Q: The target is a histidine kinase from Bacteroidota, possibly a single domain of it: MNEKPNLDYIQKISGGDQAFEEKLLAVIRKEIVVEIDEYQENMKELLLDKASENIHKLKHKISILGLEKGYKIAVEFEEELKRGDFCHKEQFDEILKNILTFINES

The starting binder is an antibody Fv with a heavy chain (HC) and a light chain (LC): VH: QVQLQQSGPELVRPGVSVKISCKGSGYTFTDYFMHWVKQSHAESLEWIGVILPGLGMANYNQKFKDKATMTVDISSSTAYLELARLTSEDSAIYYCAREPILQRYSDYWGQGTLVTVSS VL: DIVMTQTPKFLLVSAGDKVTITCKASQSISNDLTWYQQKPGQSPKLLIYYASNRFAGVPDRFTGSGYGTDFTFTISTVQAEDLAVYFCQQSILNPLTFGGGTKVEIK

Predicted complex (target, then binder):
Amino acid sequence: MNEKPNLDYIQKISGGDQAFEEKLLAVIRKEIVVEIDEYQENMKELLLDKASENIHKLKHKISILGLEKGYKIAVEFEEELKRGDFCHKEQFDEILKNILTFINES
Amino acid sequence: QVQLQQSGPELVRPGVSVKISCKGSGYTFTDYFMHWVKQSHAESLEWIGVILPGLGMANYNQKFKDKATMTVDISSSTAYLELARLTSEDSAIYYCAREPILQRYSDYWGQGTLVTVSS
Amino acid sequence: DIVMTQTPKFLLVSAGDKVTITCKASQSISNDLTWYQQKPGQSPKLLIYYASNRFAGVPDRFTGSGYGTDFTFTISTVQAEDLAVYFCQQSILNPLTFGGGTKVEIK
């Protein structure tokens, strides 16, 4: 997967309003850390319905961070977990790792 | 089917406030941003702003910053526009319009809410 | 604010005529331009996004082109049901702004 997290979409929807852009990024950083932790705990406990709910929230932040392919993987993994299927788990976890790296470096 | 159902017409006196609603159904509410647009006559559309339901954040046209307040209720899939201290200049049709995340266009619009400020 | 200048303001045409509407931005908006159709008594409907992409279900007679500041919207063979006001909109810079509209009437 060659795409990387980036701020291009956040900048576009902020439309030149730097104060709004900074607030939006701050909200995403705060929420996504909590949501990733909850996802990981629910997966560890095999609470798959709750993990699917975590992915539902995470997929929107994944898309806002410019990860179009990552969004598609998240959508499929969300549905897989409802069936007890884990096909996209490793790909999804890699996306989350890349996001955490990006957030920590910016 | 996708539907954006807006609240009914409002006939109000100057100086009061009105709150109009836009209920989304037939789609995942948080997959879309919600815009509000004012149409004061057939050839005049003005962007009021956009609200991001998943984050509860709104960005306003500065012209409307002291006039309009946008909110959402995710549990009911409903967006709200509150208009304060109404004057005759606020008489218009107000539309909600949804924008898919990652896109920059509004693919579906509500039917509009007529606000008439009597003077 | 980006001013969107839309011309003409009004067209009276016959069915079968070609309709051409132009939209000029006061600064470059790349291809972040959308065309909407508003029929009498209805809300706006999406026709063209990103200057030239036809939205699903929109007939082939509707086309758009342009990049930067100069954009064109065309109805190749206008039909009676195309009676509407047409609007362009830029979405590159806040506040988002619309053109002043073009009213198309059919004789």
């Amino acid at each position: 997967m060659n795409e990387k997290p980036n701020l291009d979409y956040i900048q576009k929807i902020s439309g030149g309003d730097q104060a709004f852009e900074e607030k939006l990024l701050a909200v995403i950083r705060k929420e996504i850390v909590v949501e990733i932790d909850e996802y990981q705990e629910n997966m560890k406990e095999l609470l798959l319905d709750k993990a699917s709910e975590n992915i539902h929230k995470l997929k929107h932040k994944i898309s806002i961070l410019g990860l179009e392919k990552g969004y598609k993987i998240a959508v499929e993994f969300e549905e897989e977990l409802k069936r007890g299927d884990f096909c996209h788990k490793e790909q999804f976890d890699e996306i989350l790792k890349n996001i955490l790296t990006f957030i920590n470096e910016s | 089917q996708v539907q954006l159902q807006q609240s009914g017409p409002e006939l109000v006196r100057p100086g009061v406030s009105v709150k109009i609603s836009c209920k989304g159904s037939g789609y995942t509410f948080t997959d879309y941003f919600m815009h509000w647009v004012k149409q004061s006559h057939a050839e005049s559309l003005e962007w009021i702003g956009v609200i991001l339901p998943g984050l509860g954040m709104a960005n306003y046209n500065q012209k409307f910053k002291d006039k309009a307040t946008m909110t959402v209720d995710i549990s009911s899939s409903t967006a709200y526009l509150e208009l304060a201290r109404l004057t005759s200049e606020d008489s218009a049709i107000y539309y909600c319009a949804r924008e898919p995340i990652l896109q920059r266009y509004s693919d579906y619009w509500g039917q509009g809410t007529l606000v008439t400020v009597s003077s | 604010d980006i001013v969107m200048t839309q011309t003409p303001k009004f067209l009276l045409v016959s069915a079968g005529d070609k309709v051409t509407i132009t939209c000029k931005a006061s600064q470059s908006i790349s291809n972040d331009l959308t065309w909407y159709q508003q029929k009498p008594g209805q809300s706006p409907k999406l026709l063209i996004y990103y200057a030239s992409n036809r939205f699903a279900g929109v007939p082939d007679r509707f086309t758009g082109s342009g990049y930067g500041t100069d954009f064109t919207f065309t109805i190749s063979t206008v039909q009676a049901e195309d009676l509407a006001v047409y609007f362009c909109q830029q979405s590159i810079l806040n506040p988002l702004t619309f053109g002043g509209g073009t009213k198309v009437e059919i004789k």

Where do they meet?

A: At a mostly helical site spanning target Tyr9 to Glu31 and His56 to Tyr71. Structures and outcomes here are all computed, with no measurement behind them. Numbering is sequential along each chain, and residues without HC or LC belong to the target.

Q: What does HC p.Leu102Ser do in CDR-H3?

A: Predicted affinity rises, making this the parent sequence. Leucine lies against target Tyr9, Ser63 and Glu68. Serine keeps the backbone hydrogen bond to Tyr9 and adds a bond to Ser63, suggesting that a small polar group suits this spot. Elsewhere, HC Asp31 and HC Asn59 gain hydrogen bonds, while HC Thr30 loses its bond to His60.

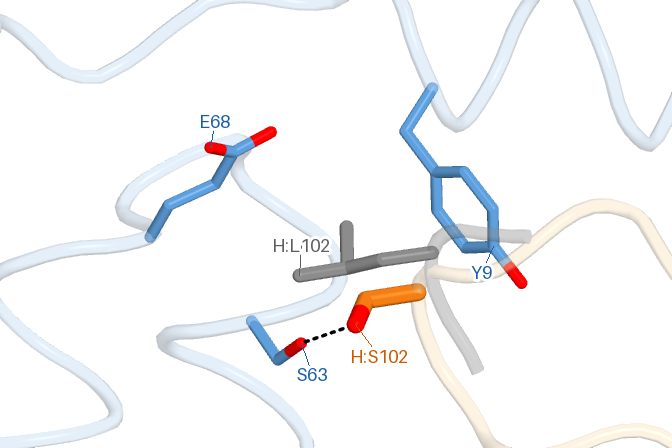
HC p.Leu102Ser beside target Tyr9, Ser63 and Glu68, with the old side chain gray, the new one orange and target residues blue. Here and below, any dashes link polar atoms that lie close in one sampled model; some don't hold up in repeat predictions, and the text doesn't count them.

Q: And HC p.Asn59Val, in CDR-H2?

A: It underperforms badly in silico. Asparagine hydrogen-bonds to the backbone of target Ile13 and Ser14 and rests against Phe20. With valine, no reliable binding arrangement emerges, so lost polarity and a branched shape are only possible causes.

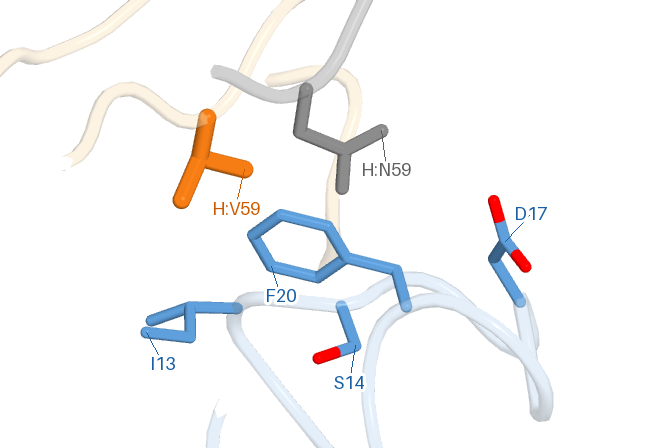
HC p.Asn59Val with target Ile13, Ser14, Asp17 and Phe20.

Q: How does HC p.Glu99Asp fare in CDR-H3?

A: Predicted affinity falls sharply. Glutamate only grazes target Tyr9, and the shorter aspartate makes no lasting contact. HC Asn59 loses its hydrogen bonds, HC Ile101 leaves Ile64, and HC Arg104 nears the similarly charged Lys12, so the cost may be indirect.

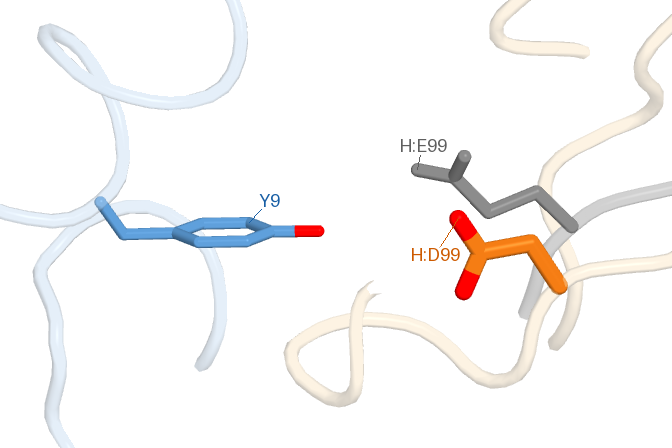
HC p.Glu99Asp with target Tyr9.

Q: What about LC p.Leu93Lys, in CDR-L3?

A: It is expected to hurt. Leucine brushes target Gly15 and Gly16, and lysine only Gly15, which explains little. Hydrogen bonds lost from HC Asp31 to His56 and from HC Asn59 to Ser14 may contribute.

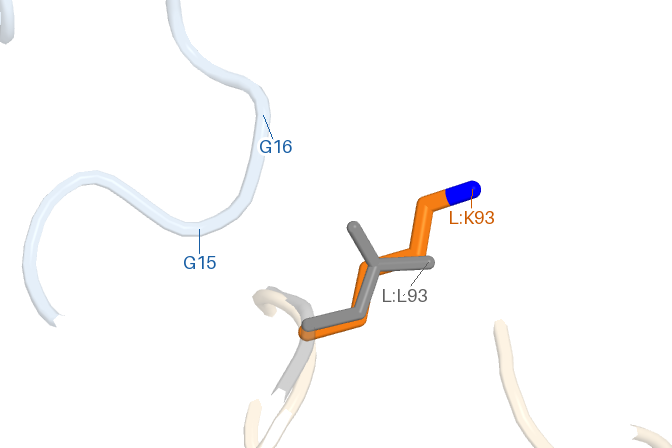
LC p.Leu93Lys with target Gly15 and Gly16.

Q: What comes of HC p.Ala58Leu, in CDR-H2?

A: A large fall in predicted affinity. Alanine scarcely reaches target Phe20, and the leucine variant cannot be placed with confidence. The extra bulk might disturb the loop.

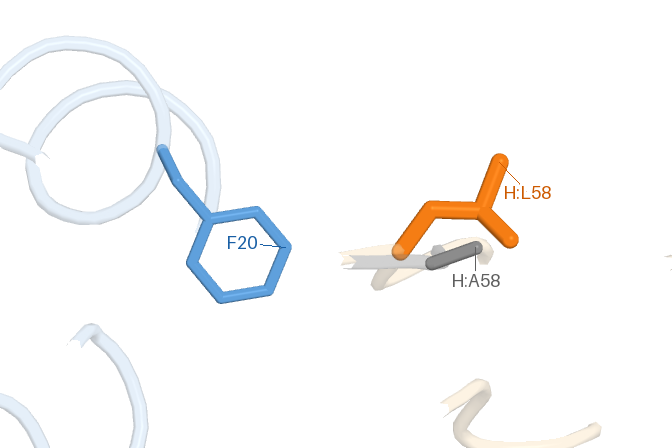
HC p.Ala58Leu laid onto the earlier design's pose, with target Phe20.

Q: And LC p.Asn94Thr, in CDR-L3?

A: This mutation is expected to hurt greatly. Asparagine hydrogen-bonds to the backbone of target Ser14 and lies against Gly15, their backbones also bonded. Threonine exchanges all this for contact with Ile13, and HC Asp31 loses its bond to His56. A branched side chain may fit this stretch poorly.

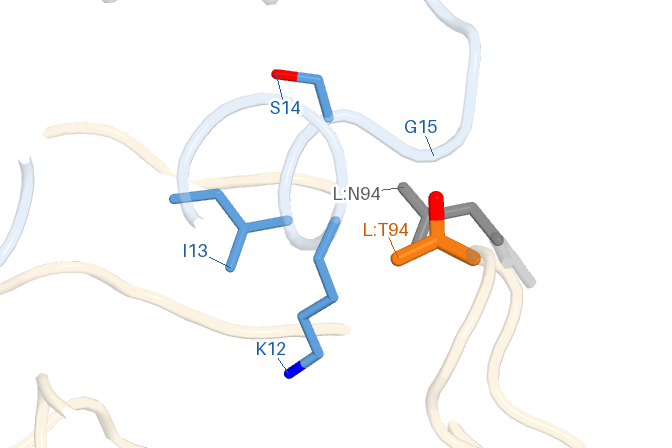
LC p.Asn94Thr with target Lys12, Ile13, Ser14 and Gly15.

Q: What happens with HC p.Met57Lys, in CDR-H2?

A: Predicted affinity falls steeply. Methionine nestles among target Phe20, Lys23, Leu24 and Val27. The variant yields no trustworthy complex, but a positive charge plausibly suits neither that greasy patch nor Lys23.

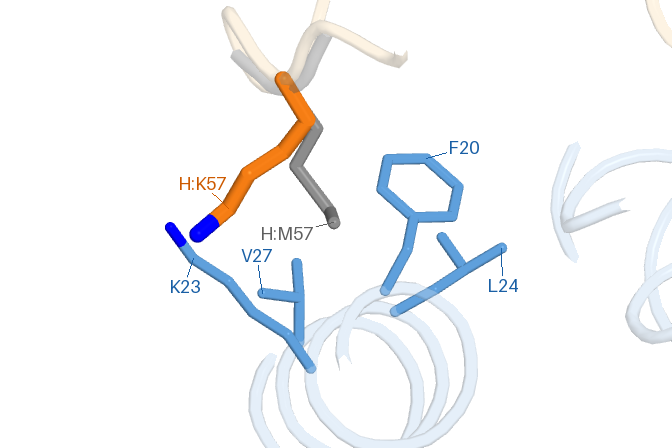
HC p.Met57Lys laid onto the earlier design's pose, with target Phe20, Lys23, Leu24 and Val27.

Q: How does the round with HC p.Ser102Arg + LC p.Asn94Glu go?

A: The pair underperforms heavily in silico. It replaces residues that hydrogen-bond to target Ser63 and Ser14 with longer, charged ones, and the binder's placement becomes uncertain. Neither mutation can be blamed alone.

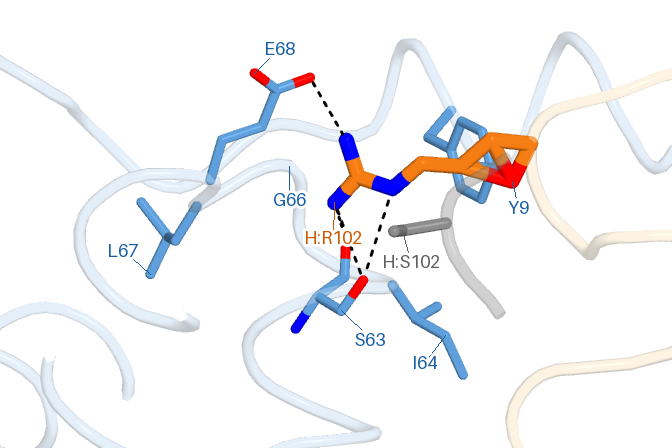
HC p.Ser102Arg with target Tyr9, Ser63, Ile64 and Glu68.

Q: What happens with HC p.Met57Leu?

A: It outperforms the parent sequence in silico and is carried forward alongside HC Ser102. Leucine stays against target Phe20, Lys23 and Leu24, though no longer Val27, and HC Asn59 loses its bonds to Ile13 and Ser14. The contacts do not explain the gain; perhaps a less flexible hydrophobic side chain settles more readily here.

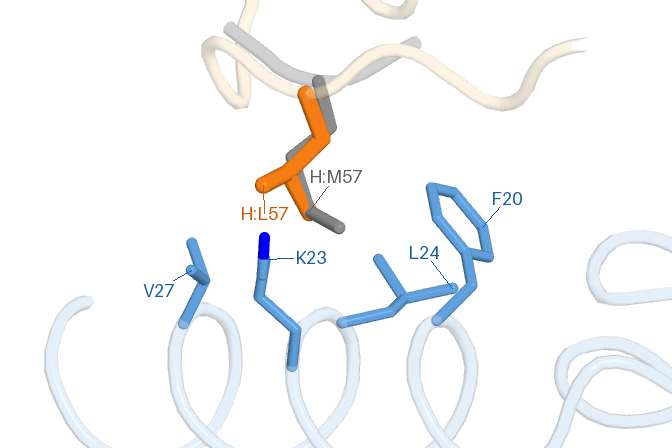
HC p.Met57Leu with target Phe20, Lys23, Leu24 and Val27.

Q: And HC p.Glu99Gln + LC p.Ile92Tyr, in CDR-H3 and CDR-L3?

A: Together they are expected to help, and both join the parent sequence. Neutral glutamine hydrogen-bonds to target Tyr9, which glutamate only skims, and tyrosine leans on Lys12, which isoleucine hardly reaches. The HC Gln103 backbone also bonds to Tyr9, HC Phe33 meets Ile64, and HC Arg104 forms a salt bridge with Glu68, while LC Asp32 loses its bridge to Lys12. The credit cannot be divided between the mutations.

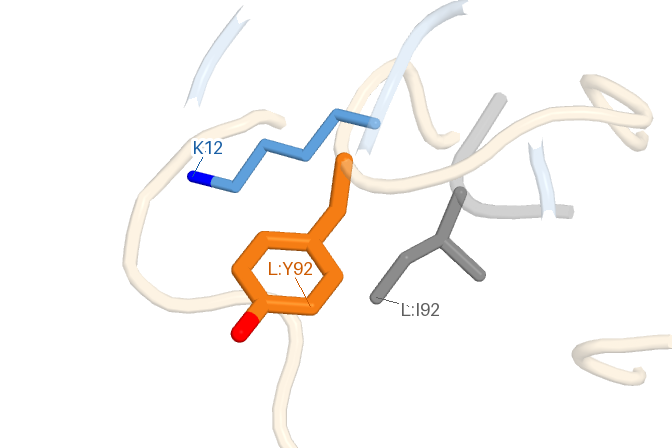
LC p.Ile92Tyr with target Lys12.

Q: What does HC p.Ile101Arg do in CDR-H3?

A: Predicted affinity falls a long way. Isoleucine sits against target His60 and Ile64. Arginine keeps the backbone bond to Tyr9 but turns to hydrogen-bond with Ser63 and Tyr71. HC Phe33 also leaves Ile64, and HC Gln99 loses its bond to Tyr9. The new polar contacts apparently cannot repay these losses.

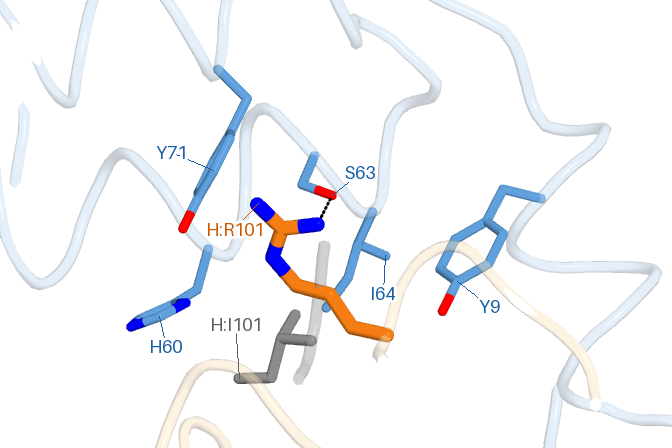
HC p.Ile101Arg with target Tyr9, His60, Ser63, Ile64 and Tyr71.

Q: How does HC p.Ala58Leu fare on the present parent sequence?

A: Again it underperforms severely in silico. Alanine's glancing contact with target Phe20 gives way to an unreliable model. The same result in both backgrounds suggests limited room here.

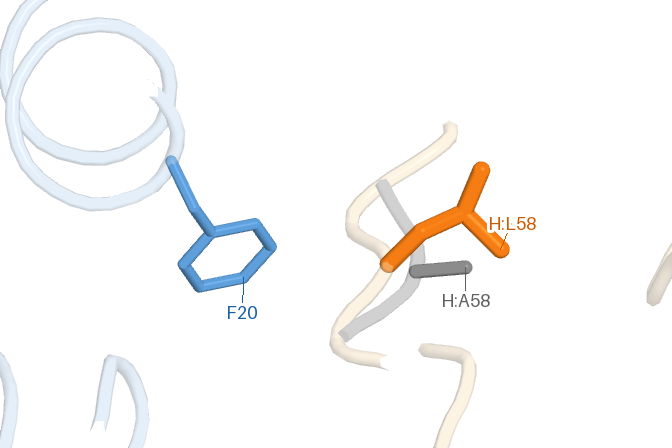
HC p.Ala58Leu overlaid on the earlier design's pose, with target Phe20.

Q: What about LC p.Asn94Ile?

A: Predicted affinity falls. In this parent sequence, asparagine hydrogen-bonds to the backbone of target Ile13. Isoleucine keeps a backbone bond to Lys12 and spreads over Ile13, Ser14 and Gly15, but its side chain cannot hydrogen-bond, which may be the cost. HC Phe33 also loses Ile13 and Ile64.

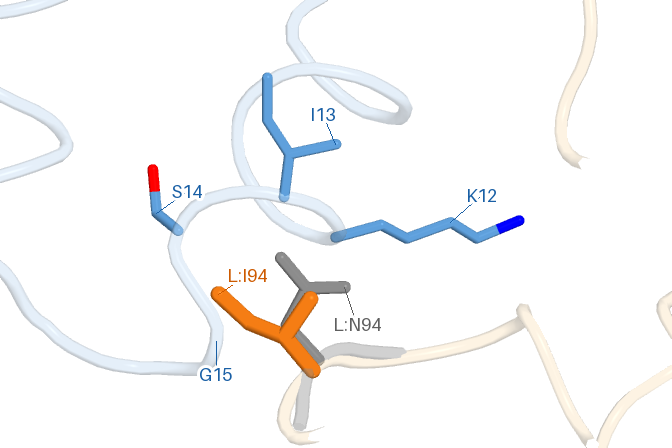
LC p.Asn94Ile with target Lys12, Ile13, Ser14 and Gly15.

Q: And the round with HC p.Thr30Ile + LC p.Tyr92Phe, in CDR-H1 and CDR-L3?

A: Predicted affinity is about level, so the parent sequence stays. Threonine just brushes target His60, and isoleucine finds no stable partner. Phenylalanine lies against Lys12 as tyrosine does, hinting that the hydroxyl is dispensable, though the mutations could offset each other. HC Arg104 loses its salt bridge to Glu68.

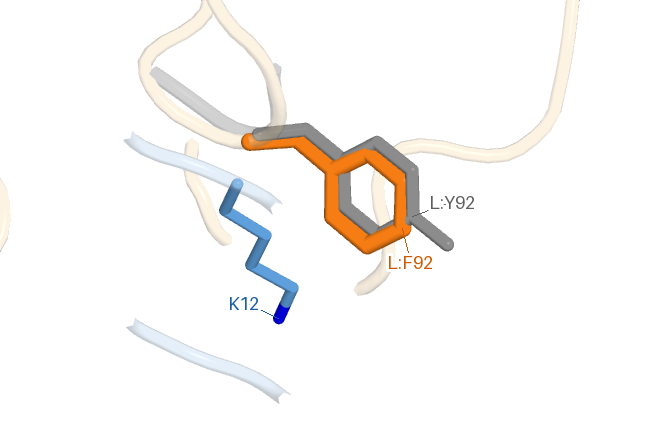
LC p.Tyr92Phe with target Lys12.

Q: What comes of HC p.Ile101Gln?

A: It is expected to hurt. Glutamine retains the backbone bond to target Tyr9 and the contact with His60 but gives up Ile64, and HC Phe33 loses Ile13 and Ile64. As with arginine, reduced hydrophobic packing is a likely cause.

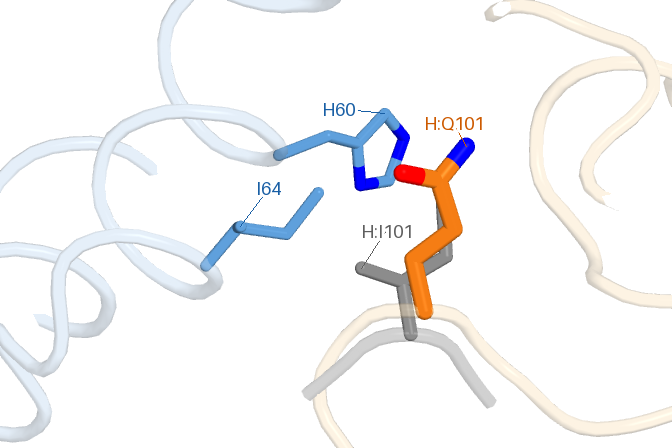
HC p.Ile101Gln with target His60 and Ile64.

Q: How about HC p.Gly54Glu, in CDR-H2?

A: It underperforms in silico. Glycine lies at the edge of target Glu31, whereas glutamate hydrogen-bonds to His60. Meanwhile HC Arg104 loses its bridge to Glu68 and approaches Lys12, which may outweigh the new bond.

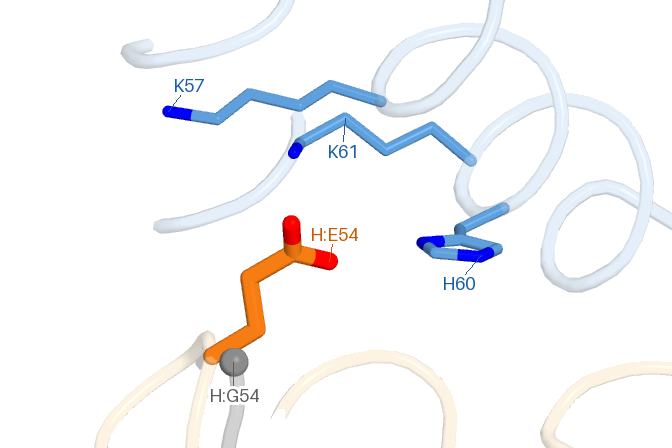
HC p.Gly54Glu with target Lys57, His60 and Lys61.

Q: Which design comes out best overall?

A: The one carrying HC p.Met57Leu + HC p.Glu99Gln + HC p.Leu102Ser + LC p.Ile92Tyr. It far outperforms the start in silico, and its interface is modelled with confidence. Its sequence is: VH: QVQLQQSGPELVRPGVSVKISCKGSGYTFTDYFMHWVKQSHAESLEWIGVILPGLGLANYNQKFKDKATMTVDISSSTAYLELARLTSEDSAIYYCARQPISQRYSDYWGQGTLVTVSS VL: DIVMTQTPKFLLVSAGDKVTITCKASQSISNDLTWYQQKPGQSPKLLIYYASNRFAGVPDRFTGSGYGTDFTFTISTVQAEDLAVYFCQQSYLNPLTFGGGTKVEIK

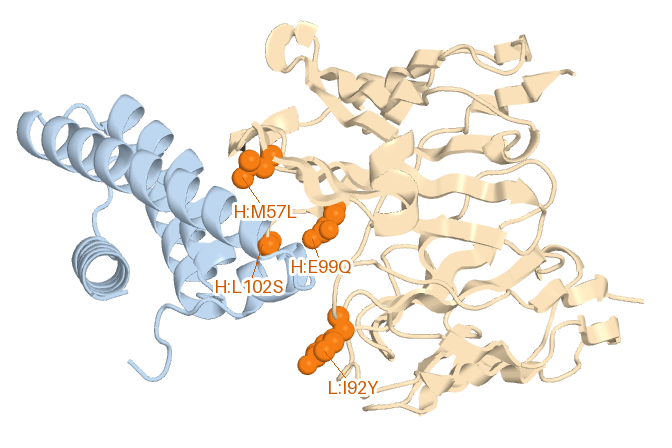
The whole final complex, with the target pale blue, the binder pale orange and side chains that differ from the start as orange spheres.

Q: So what does this target want from a binder?

A: The predictions favor hydrophobic side chains on its helices: HC Leu57 against target Phe20, Lys23 and Leu24, HC Leu55 against Val27, HC Ile101 against His60 and Ile64, and HC Phe33 against Ile13 and Ile64.

Around these they favor polar contacts. Target Tyr9 hydrogen-bonds with HC Gln99 and the CDR-H3 backbone, His56 and His60 with HC Asp31, and the backbone of Lys12 and Ile13 with LC Asn94, while Glu68 pairs with HC Arg104. A small polar serine is preferred at HC 102, where it ends up against Tyr71. An aromatic ring at LC 92 and glutamine at HC 99 are supported as a pair.

The predictions argue against lysine at HC 57 or LC 93, bulk at HC 58, valine at HC 59, aspartate at HC 99, glutamate at HC 54, polar side chains at HC 101, and replacing LC Asn94. An added hydrogen bond is not expected to help automatically when existing contacts are lost along the way.